Nanobody design against an ArsR family transcriptional regulator

The target was an ArsR family transcriptional regulator from Planctomycetota, possibly a single domain of the full protein. The site spanned an N-terminal helix, a hydrophobic patch beside it and a neighboring strand flanked by arginines. The binder was a 122-residue nanobody, numbered here sequentially along its chain rather than by an antibody scheme. All structures and outcomes were computed predictions, not measurements, and may not reflect real binding.

Target sequence: MTGDSQAGFCARLLRVLADHTRLRVVRMLLDGERRAGEIGRRLGIEKTLLSHHLRVLREAGVVVGRRVGKSVVYSLAPAMRTTAQRAAIDLGCCRLQFDQDGTPAGTSAAKREGTAQ

Starting nanobody: QVQLQESGGGLVQAGGSLRLSCAVSGSNYYPIQMDWYRQAPGKQRELVASLLPTGYTKYADSVKGRFTITRDNAKNTVYLQMNSLKPEDTAVYYCHALVTSRGSPVDYREYWGQGTQVTVSS

The predicted pose of the binder on its target:
Amino acid sequence: MTGDSQAGFCARLLRVLADHTRLRVVRMLLDGERRAGEIGRRLGIEKTLLSHHLRVLREAGVVVGRRVGKSVVYSLAPAMRTTAQRAAIDLGCCRLQFDQDGTPAGTSAAKREGTAQ
Amino acid sequence: QVQLQESGGGLVQAGGSLRLSCAVSGSNYYPIQMDWYRQAPGKQRELVASLLPTGYTKYADSVKGRFTITRDNAKNTVYLQMNSLKPEDTAVYYCHALVTSRGSPVDYREYWGQGTQVTVSS
Repeated sequence: MTGDSQAGFCARLLRVLADHTRLRVVRMLLDGERRAGEIGRRLGIEKTLLSHHLRVLREAGVVVGRRVGKSVVYSLAPAMRTTAQRAAIDLGCCRLQFDQDGTPAGTSAAKREGTAQ
Repeated sequence: QVQLQESGGGLVQAGGSLRLSCAVSGSNYYPIQMDWYRQAPGKQRELVASLLPTGYTKYADSVKGRFTITRDNAKNTVYLQMNSLKPEDTAVYYCHALVTSRGSPVDYREYWGQGTQVTVSS
């Protein structure tokens, strides 16, 4: 693989994540594994459409599924997790950080600057 | 049953190189993602390199530019080429595989190798 091939694969991962439904799935799974049925209920989408999005995420290597009884439980693929930060996924080329629940306001990070010289 | 068979560890001087191998064997399963992890004494196991299902590779920041993960699909074997080794790379290195079964592609299993010691002396 050349360096151009790695950039192409990274762009493909970003295109997979550039979807409203798939981002919501990933955000939910940052908090832990969930059954497919629960994901569908929380997102308010049909089983068939959810299955499509989960397949796209699975084939891209973003999520993995595990059968438990008659259900499939989904989680983020181990390679996508970071060890340092909750609410982030590591794409290798970049890291996507999601806003945390229970929030700070959107301005929270900026107000503790010191002057350094 | 899937088995991961690691080889290639050993003692090497700082600045040297080693190539680790991980052969995947077994029936009724296909590997979809292969990883190398390492664990130094007293530390948590950390991801070193991954080969994702799309062919994309990822590396821990501490090894970028020095380590390369590759795959030989004909031999169903994954390699970790480790160059410019440092004493800080001393650890047990583990091969890790995510696989699916022939009959259930949504259902993955994880398998780990036994580990191979890499010791880098200064």

In the starting model, the binder's CDR2 loop reached the target's Phe9, Leu13, Met80 and Asp90, while CDR3 lay along the target's strand from Val64 to Arg67. Each variant added mutations to the reference, the best design up to that point, which was initially the starting nanobody.

The first mutation was Gly103→Ser in CDR3, and the predicted outcome was an improvement in binding. Neither residue touched the target steadily. The binder's Tyr108 gained contact with target Arg58, but other contacts were lost. Serine may have restricted the loop's flexibility, though the contacts did not explain the gain. This variant became the reference.

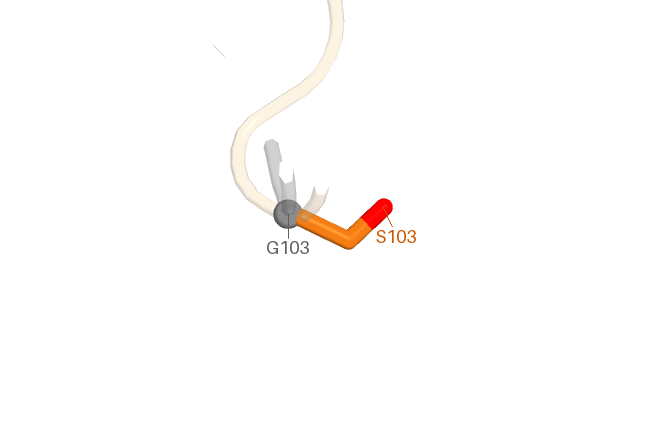
Gly103→Ser, with the old residue gray and the new one orange; target residues, blue in these close-ups, are too distant to appear here. Dashes in these pictures mark polar contacts in a single prediction; the text follows the consensus of the predictions, so the two can differ.

Under Leu52→Asp + Tyr108→Arg, the interface was predicted to become far weaker, and the binder could not be placed reliably. Leu52 in CDR2 had rested against the target's Met80, and Tyr108 in CDR3 against its Arg58 and Val64. Both mutations put charge on nonpolar contacts, and the arginine risked repulsion from Arg58, so either could have been responsible.

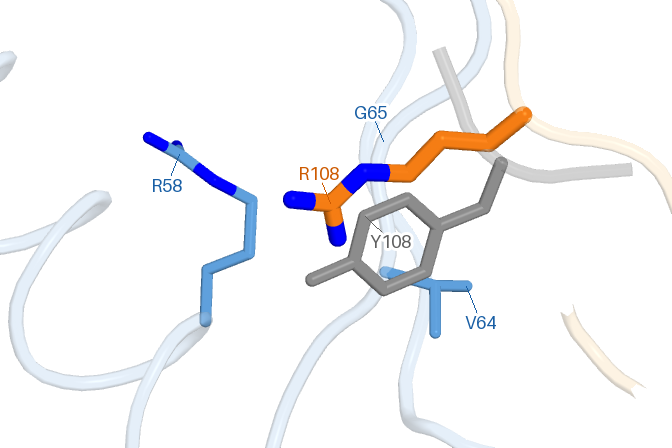
Tyr108→Arg, overlaid on the reference pose, with target Arg58, Val64 and Gly65.

Against the reference, Ser50→Asn + Thr57→Ser + Leu98→Met + Tyr108→Arg likely lost heavily on predicted binding, again with no dependable binding position. Ser50 and Leu98 had only grazed the target, while Thr57 had hydrogen-bonded to its Gln6. Arg108 was the common suspect in this variant and the previous one, but was never tested alone.

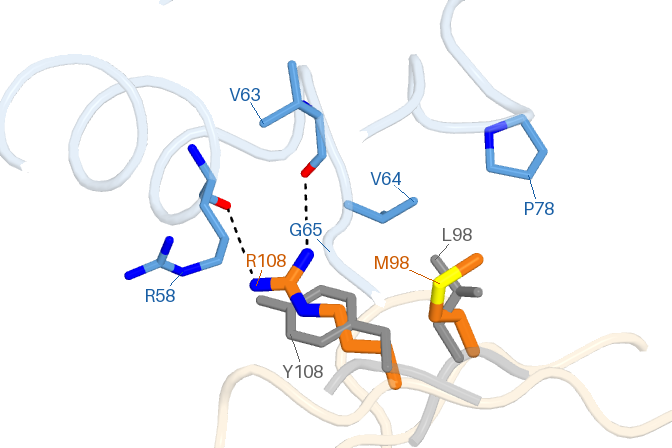
Tyr108→Arg and Leu98→Met with target Arg58, Val64, Gly65 and Pro78.

Swapping in Pro53→Asn left the nanobody a weaker binder in the prediction. The CDR2 proline had sat against the target's Gly61, whereas asparagine found no lasting partner. Proline's compact, rigid ring probably suited that shallow surface and helped shape the loop.

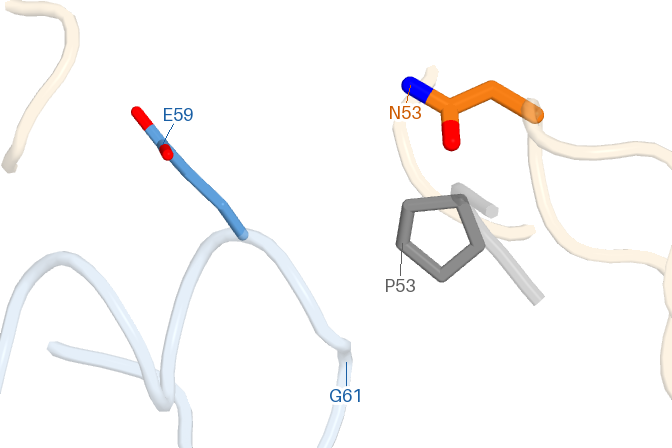
Pro53→Asn with target Glu59 and Gly61.

Predicted binding after Tyr56→Gln + Asp107→Tyr was sharply reduced, leaving no trustworthy model of the complex. Tyr56 in CDR2 had nestled among the target's Gln6, Phe9, Cys10 and Cys93, and Asp107 in CDR3 had hydrogen-bonded to the backbone of its Arg67. The pair plausibly undermined both ends of the interface at once.

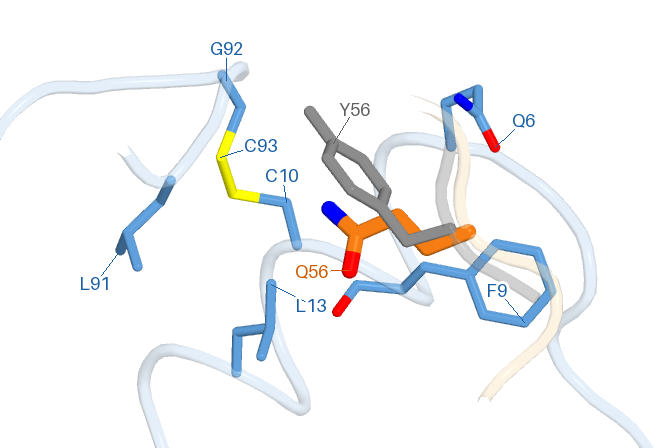
Tyr56→Gln, overlaid on the reference pose, with target Gln6, Phe9, Cys10 and Cys93.

Judged against the reference, Gln33→Glu + Tyr56→Phe + Ser104→Asp + Glu110→Ser conferred improved predicted binding. In CDR1, Glu33 turned a glancing contact into a close fit against the target's Pro78 and Ala79, with a hydrogen bond to the Ala79 backbone. Phe56 gave up tyrosine's hydrogen bond to target Cys93 and settled among Phe9, Met80, Leu91 and Gly92, a good match for a nonpolar ring. Asp104 replaced a hydrogen bond to target Arg67 with a salt bridge, and Ser110 stayed clear of the target. Credit could not be divided, and all four were carried forward.

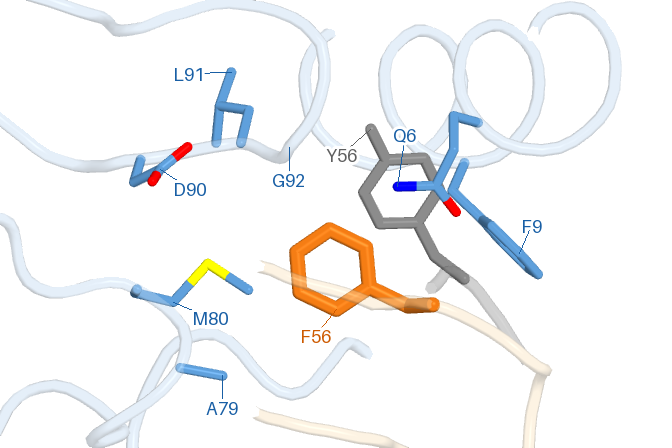
Tyr56→Phe with target Phe9, Met80, Leu91 and Gly92.

The next mutation was Ile32→Lys in CDR1, and the computed outcome was an improvement. Neither side chain made steady contact with the target. The binder's Leu98 shifted from target Val64 to Pro78, and Tyr108 regained contact with target Gly65, suggesting an indirect effect without establishing its cause. Lys32 joined the reference.

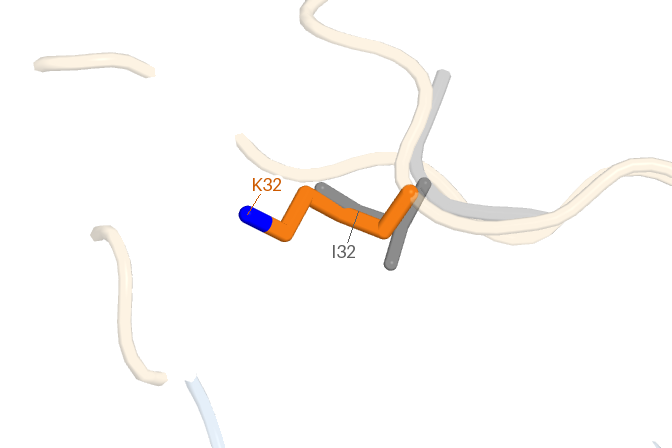
Ile32→Lys, with no target residue near enough to be drawn.

Under Leu52→Asn, the modelled interface became weaker. Leucine had lightly brushed the target's Ala60, Gly61, Ala79 and Met80. Asparagine added a hydrogen bond to the Ala60 backbone, but the binder's Thr54 lost contact with target Phe9. One hydrogen bond apparently did not repay placing a polar group in nonpolar surroundings, a reading also consistent with the earlier Asp52 variant.

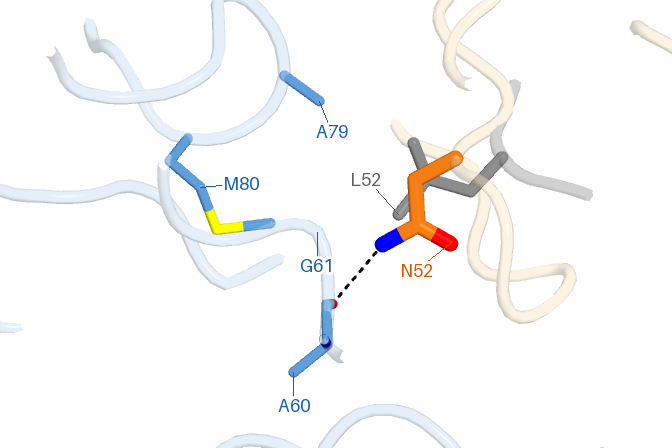
Leu52→Asn with target Ala60, Gly61, Ala79 and Met80.

Against the reference, Tyr59→Phe + Tyr108→Phe likely tied on predicted binding and was not retained. Position 59 lost only a faint contact with target Asp90. Phe108 kept tyrosine's contacts with target Arg58, Val64 and Gly65, including the backbone-to-backbone hydrogen bond to Gly65. The ring and main chain seemed to matter more than the hydroxyl.

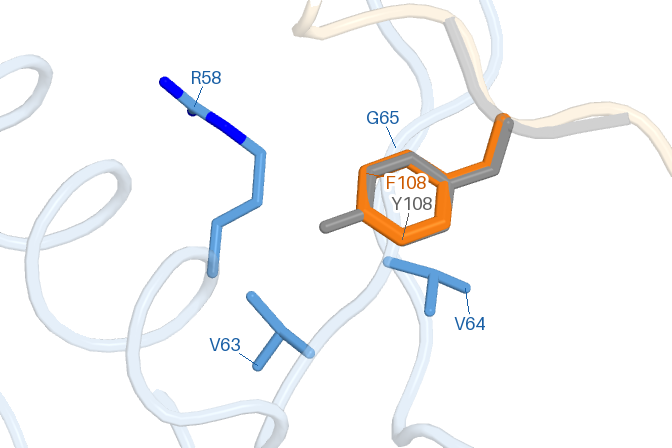
Tyr108→Phe with target Arg58, Val63, Val64 and Gly65.

Swapping in Leu98→Phe + Val106→His produced a much weaker binder in the model. Both larger CDR3 side chains kept their old partners and added new ones, Phe98 reaching target Val64 and His106 reaching target Val72. However, the binder's Glu33 lost its hold on target Pro78 and Ala79, hydrogen bond included. The added bulk may have pried the center of the interface apart.

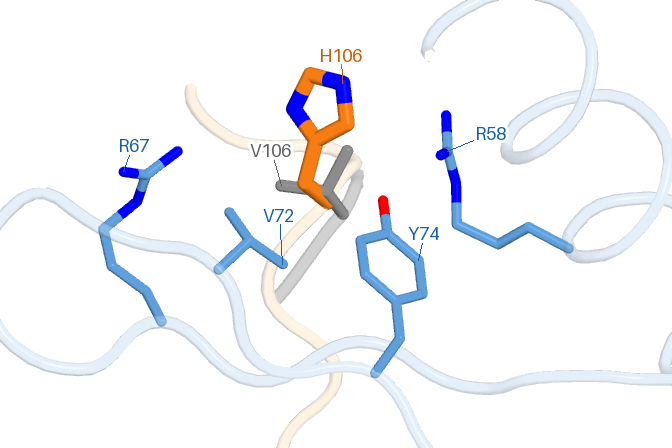
Val106→His with target Arg58, Arg67, Val72 and Tyr74.

Binding after Phe56→Leu + Asp107→Tyr was predicted to fall steeply. Leu56 touched the target's Phe9 and Cys10 but no longer reached Leu13, Met80, Leu91 or Gly92. Tyr107 lay against target Arg66, Arg67 and Val72, without aspartate's hydrogen bond to the Arg67 backbone. Tyr107 had now appeared in two large declines, though both also changed position 56.

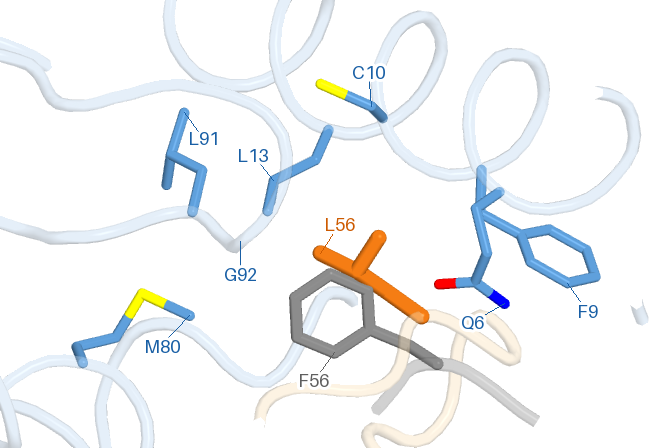
Phe56→Leu with target Phe9, Cys10, Leu13, Met80 and Leu91.

Judged against the reference, Phe56→Met conferred essentially no change in predicted binding, and phenylalanine stayed. Methionine kept only the contacts with target Phe9 and Leu13, while the binder's Leu47 and Lys58 picked up target Thr82. An aromatic ring therefore appeared dispensable when a long, flexible hydrophobic chain took its place.

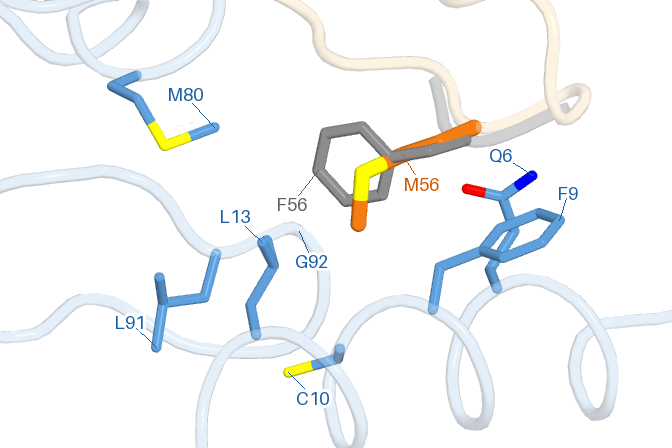
Phe56→Met with target Phe9, Leu13, Met80 and Leu91.

The binder then received Lys58→Asp + Tyr108→Glu, and the predicted outcome was a large decline, with no reliable placement on the target. Lys58 in CDR2 had hydrogen-bonded to the backbone of target Ala79 and Arg81 and lain against Asp90. Aspartate could not donate those bonds and would be expected to repel Asp90, while Glu108 removed the ring covering target Val64. Either could have caused the decline.

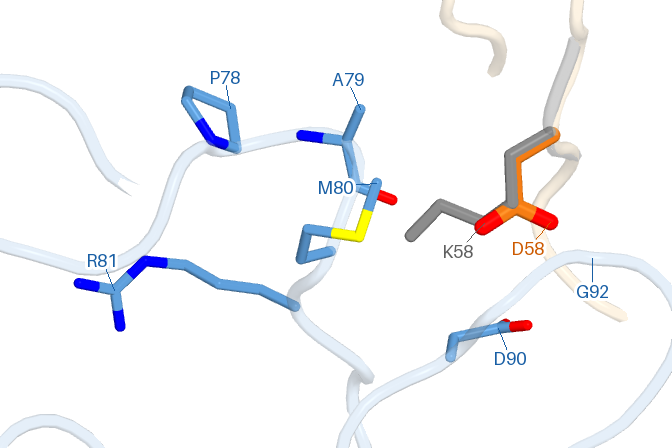
Lys58→Asp, overlaid on the reference pose, with target Ala79, Arg81 and Asp90.

Under Asn28→Ser + Thr54→Asn + Phe56→Tyr + Asp104→Ser, the predicted interface became weaker. Position 28 remained away from the target, and Asn54 kept the contact with its Phe9. Tyr56 hydrogen-bonded to the backbone of target Leu91 and Cys93 but lost Met80, and Ser104 gave up the salt bridge to target Arg67. These two reversions undid part of an earlier gain, although neither was isolated.

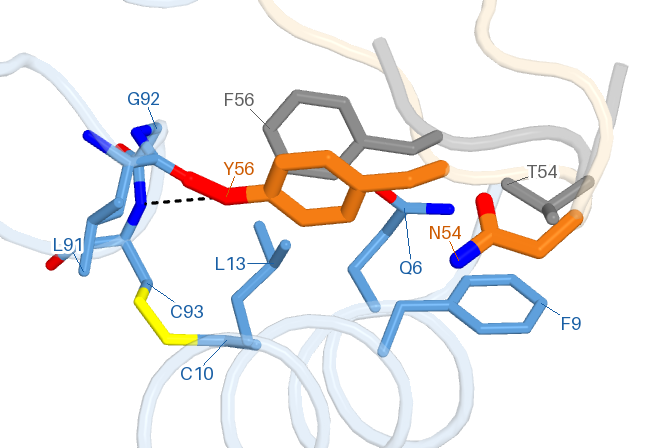
Phe56→Tyr and Thr54→Asn with target Phe9, Leu13, Leu91 and Cys93.

Against the reference, Asp104→Leu likely tied in computed binding, so aspartate remained. Leucine lay against the target's Arg67 instead of pairing with its charge, and the binder's Tyr108 gained a hydrogen bond to the backbone of target Arg58. The salt bridge seemed replaceable, perhaps because arginine also offers a long nonpolar stem.

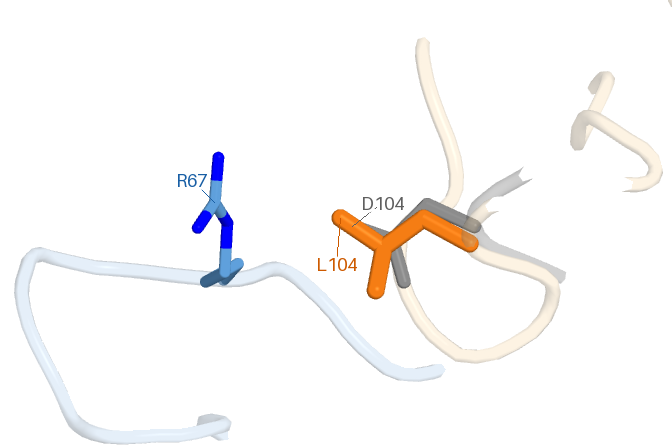
Asp104→Leu with target Arg67.

Swapping in Lys58→Asn + Tyr59→Leu made the nanobody a stronger predicted binder. Asn58 kept the hydrogen bond to the target's Ala79 backbone and traded the one to Arg81 for bonds to Thr82 and the Asp90 backbone. A short amide, able both to donate and to accept, seemed well suited to this polar spot. Leu59 only skimmed target Thr82, which the binder's framework Leu47 now also contacted. Both mutations were kept, their separate contributions unknown.

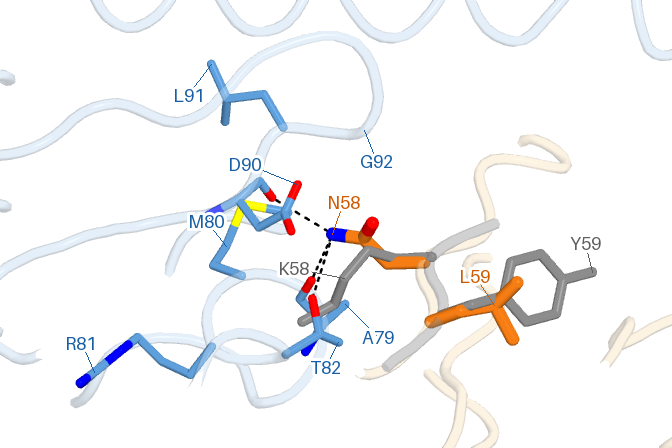
Lys58→Asn and Tyr59→Leu with target Ala79, Arg81, Thr82 and Asp90.

Predicted binding after Val106→Pro was greatly reduced, and the binder had no dependable position on the target. Valine had rested against the target's Arg58. Proline restricts the backbone and removes its amide hydrogen, so it probably distorted the CDR3 segment that presented Asp107 and Tyr108 to the target's strand.

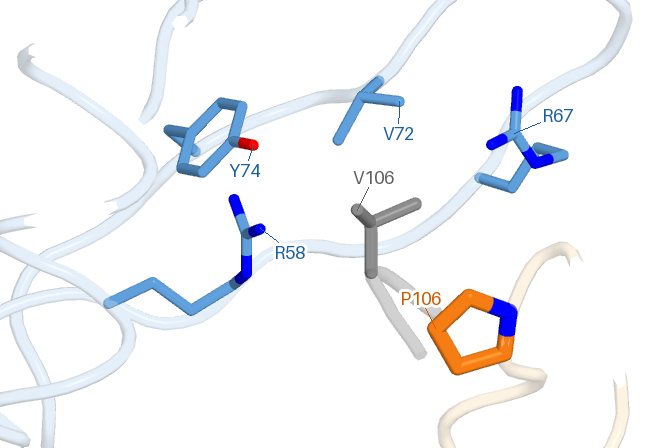
Val106→Pro, overlaid on the reference pose, with target Arg58, Arg67, Val72 and Tyr74.

The best design overall carried Ile32→Lys + Gln33→Glu + Tyr56→Phe + Lys58→Asn + Tyr59→Leu + Gly103→Ser + Ser104→Asp + Glu110→Ser. Its predicted binding was far better than that of the starting nanobody, and its interface was modelled with confidence.

Final sequence: QVQLQESGGGLVQAGGSLRLSCAVSGSNYYPKEMDWYRQAPGKQRELVASLLPTGFTNLADSVKGRFTITRDNAKNTVYLQMNSLKPEDTAVYYCHALVTSRSDPVDYRSYWGQGTQVTVSS

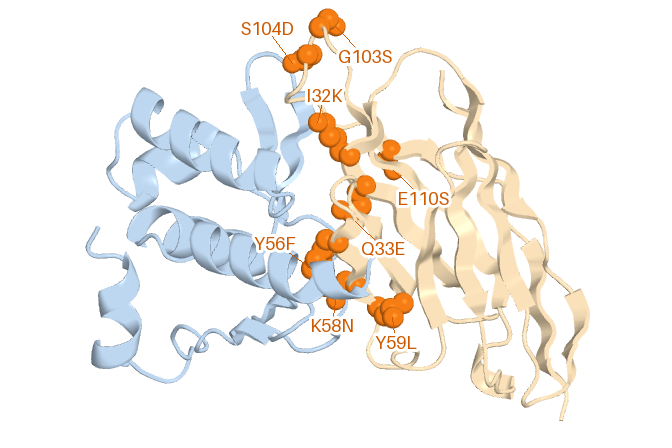
The final complex, with the target pale blue, the binder pale orange and side chains that differ from the start shown as orange spheres.

In CDR2, the predictions favored phenylalanine or methionine at binder position 56, against the target's Phe9 and Leu13, with nonpolar Leu52 and Pro53 left in place. They favored neighboring side chains able to hydrogen-bond to the target's backbone, namely Asn58 toward Ala79 and Asp90, and CDR1's Glu33 toward Ala79, although both arrived with other mutations. In CDR3, they favored an aromatic ring at 108 over target Arg58 and Val64, aspartate at 107 for the Arg67 backbone, valine at 106, and either aspartate or leucine at 104. Lys32 and Ser103 helped without steady target contact.

The predictions argued most directly against asparagine at binder positions 52 and 53 and proline at 106. Combined mutations also cautioned against charge at 108, acids at 52 and 58, glutamine or leucine at 56, and extra bulk at 98, 106 and 107. Overall, they favored preserving the hydrophobic fit and backbone hydrogen bonds over simply adding contacts.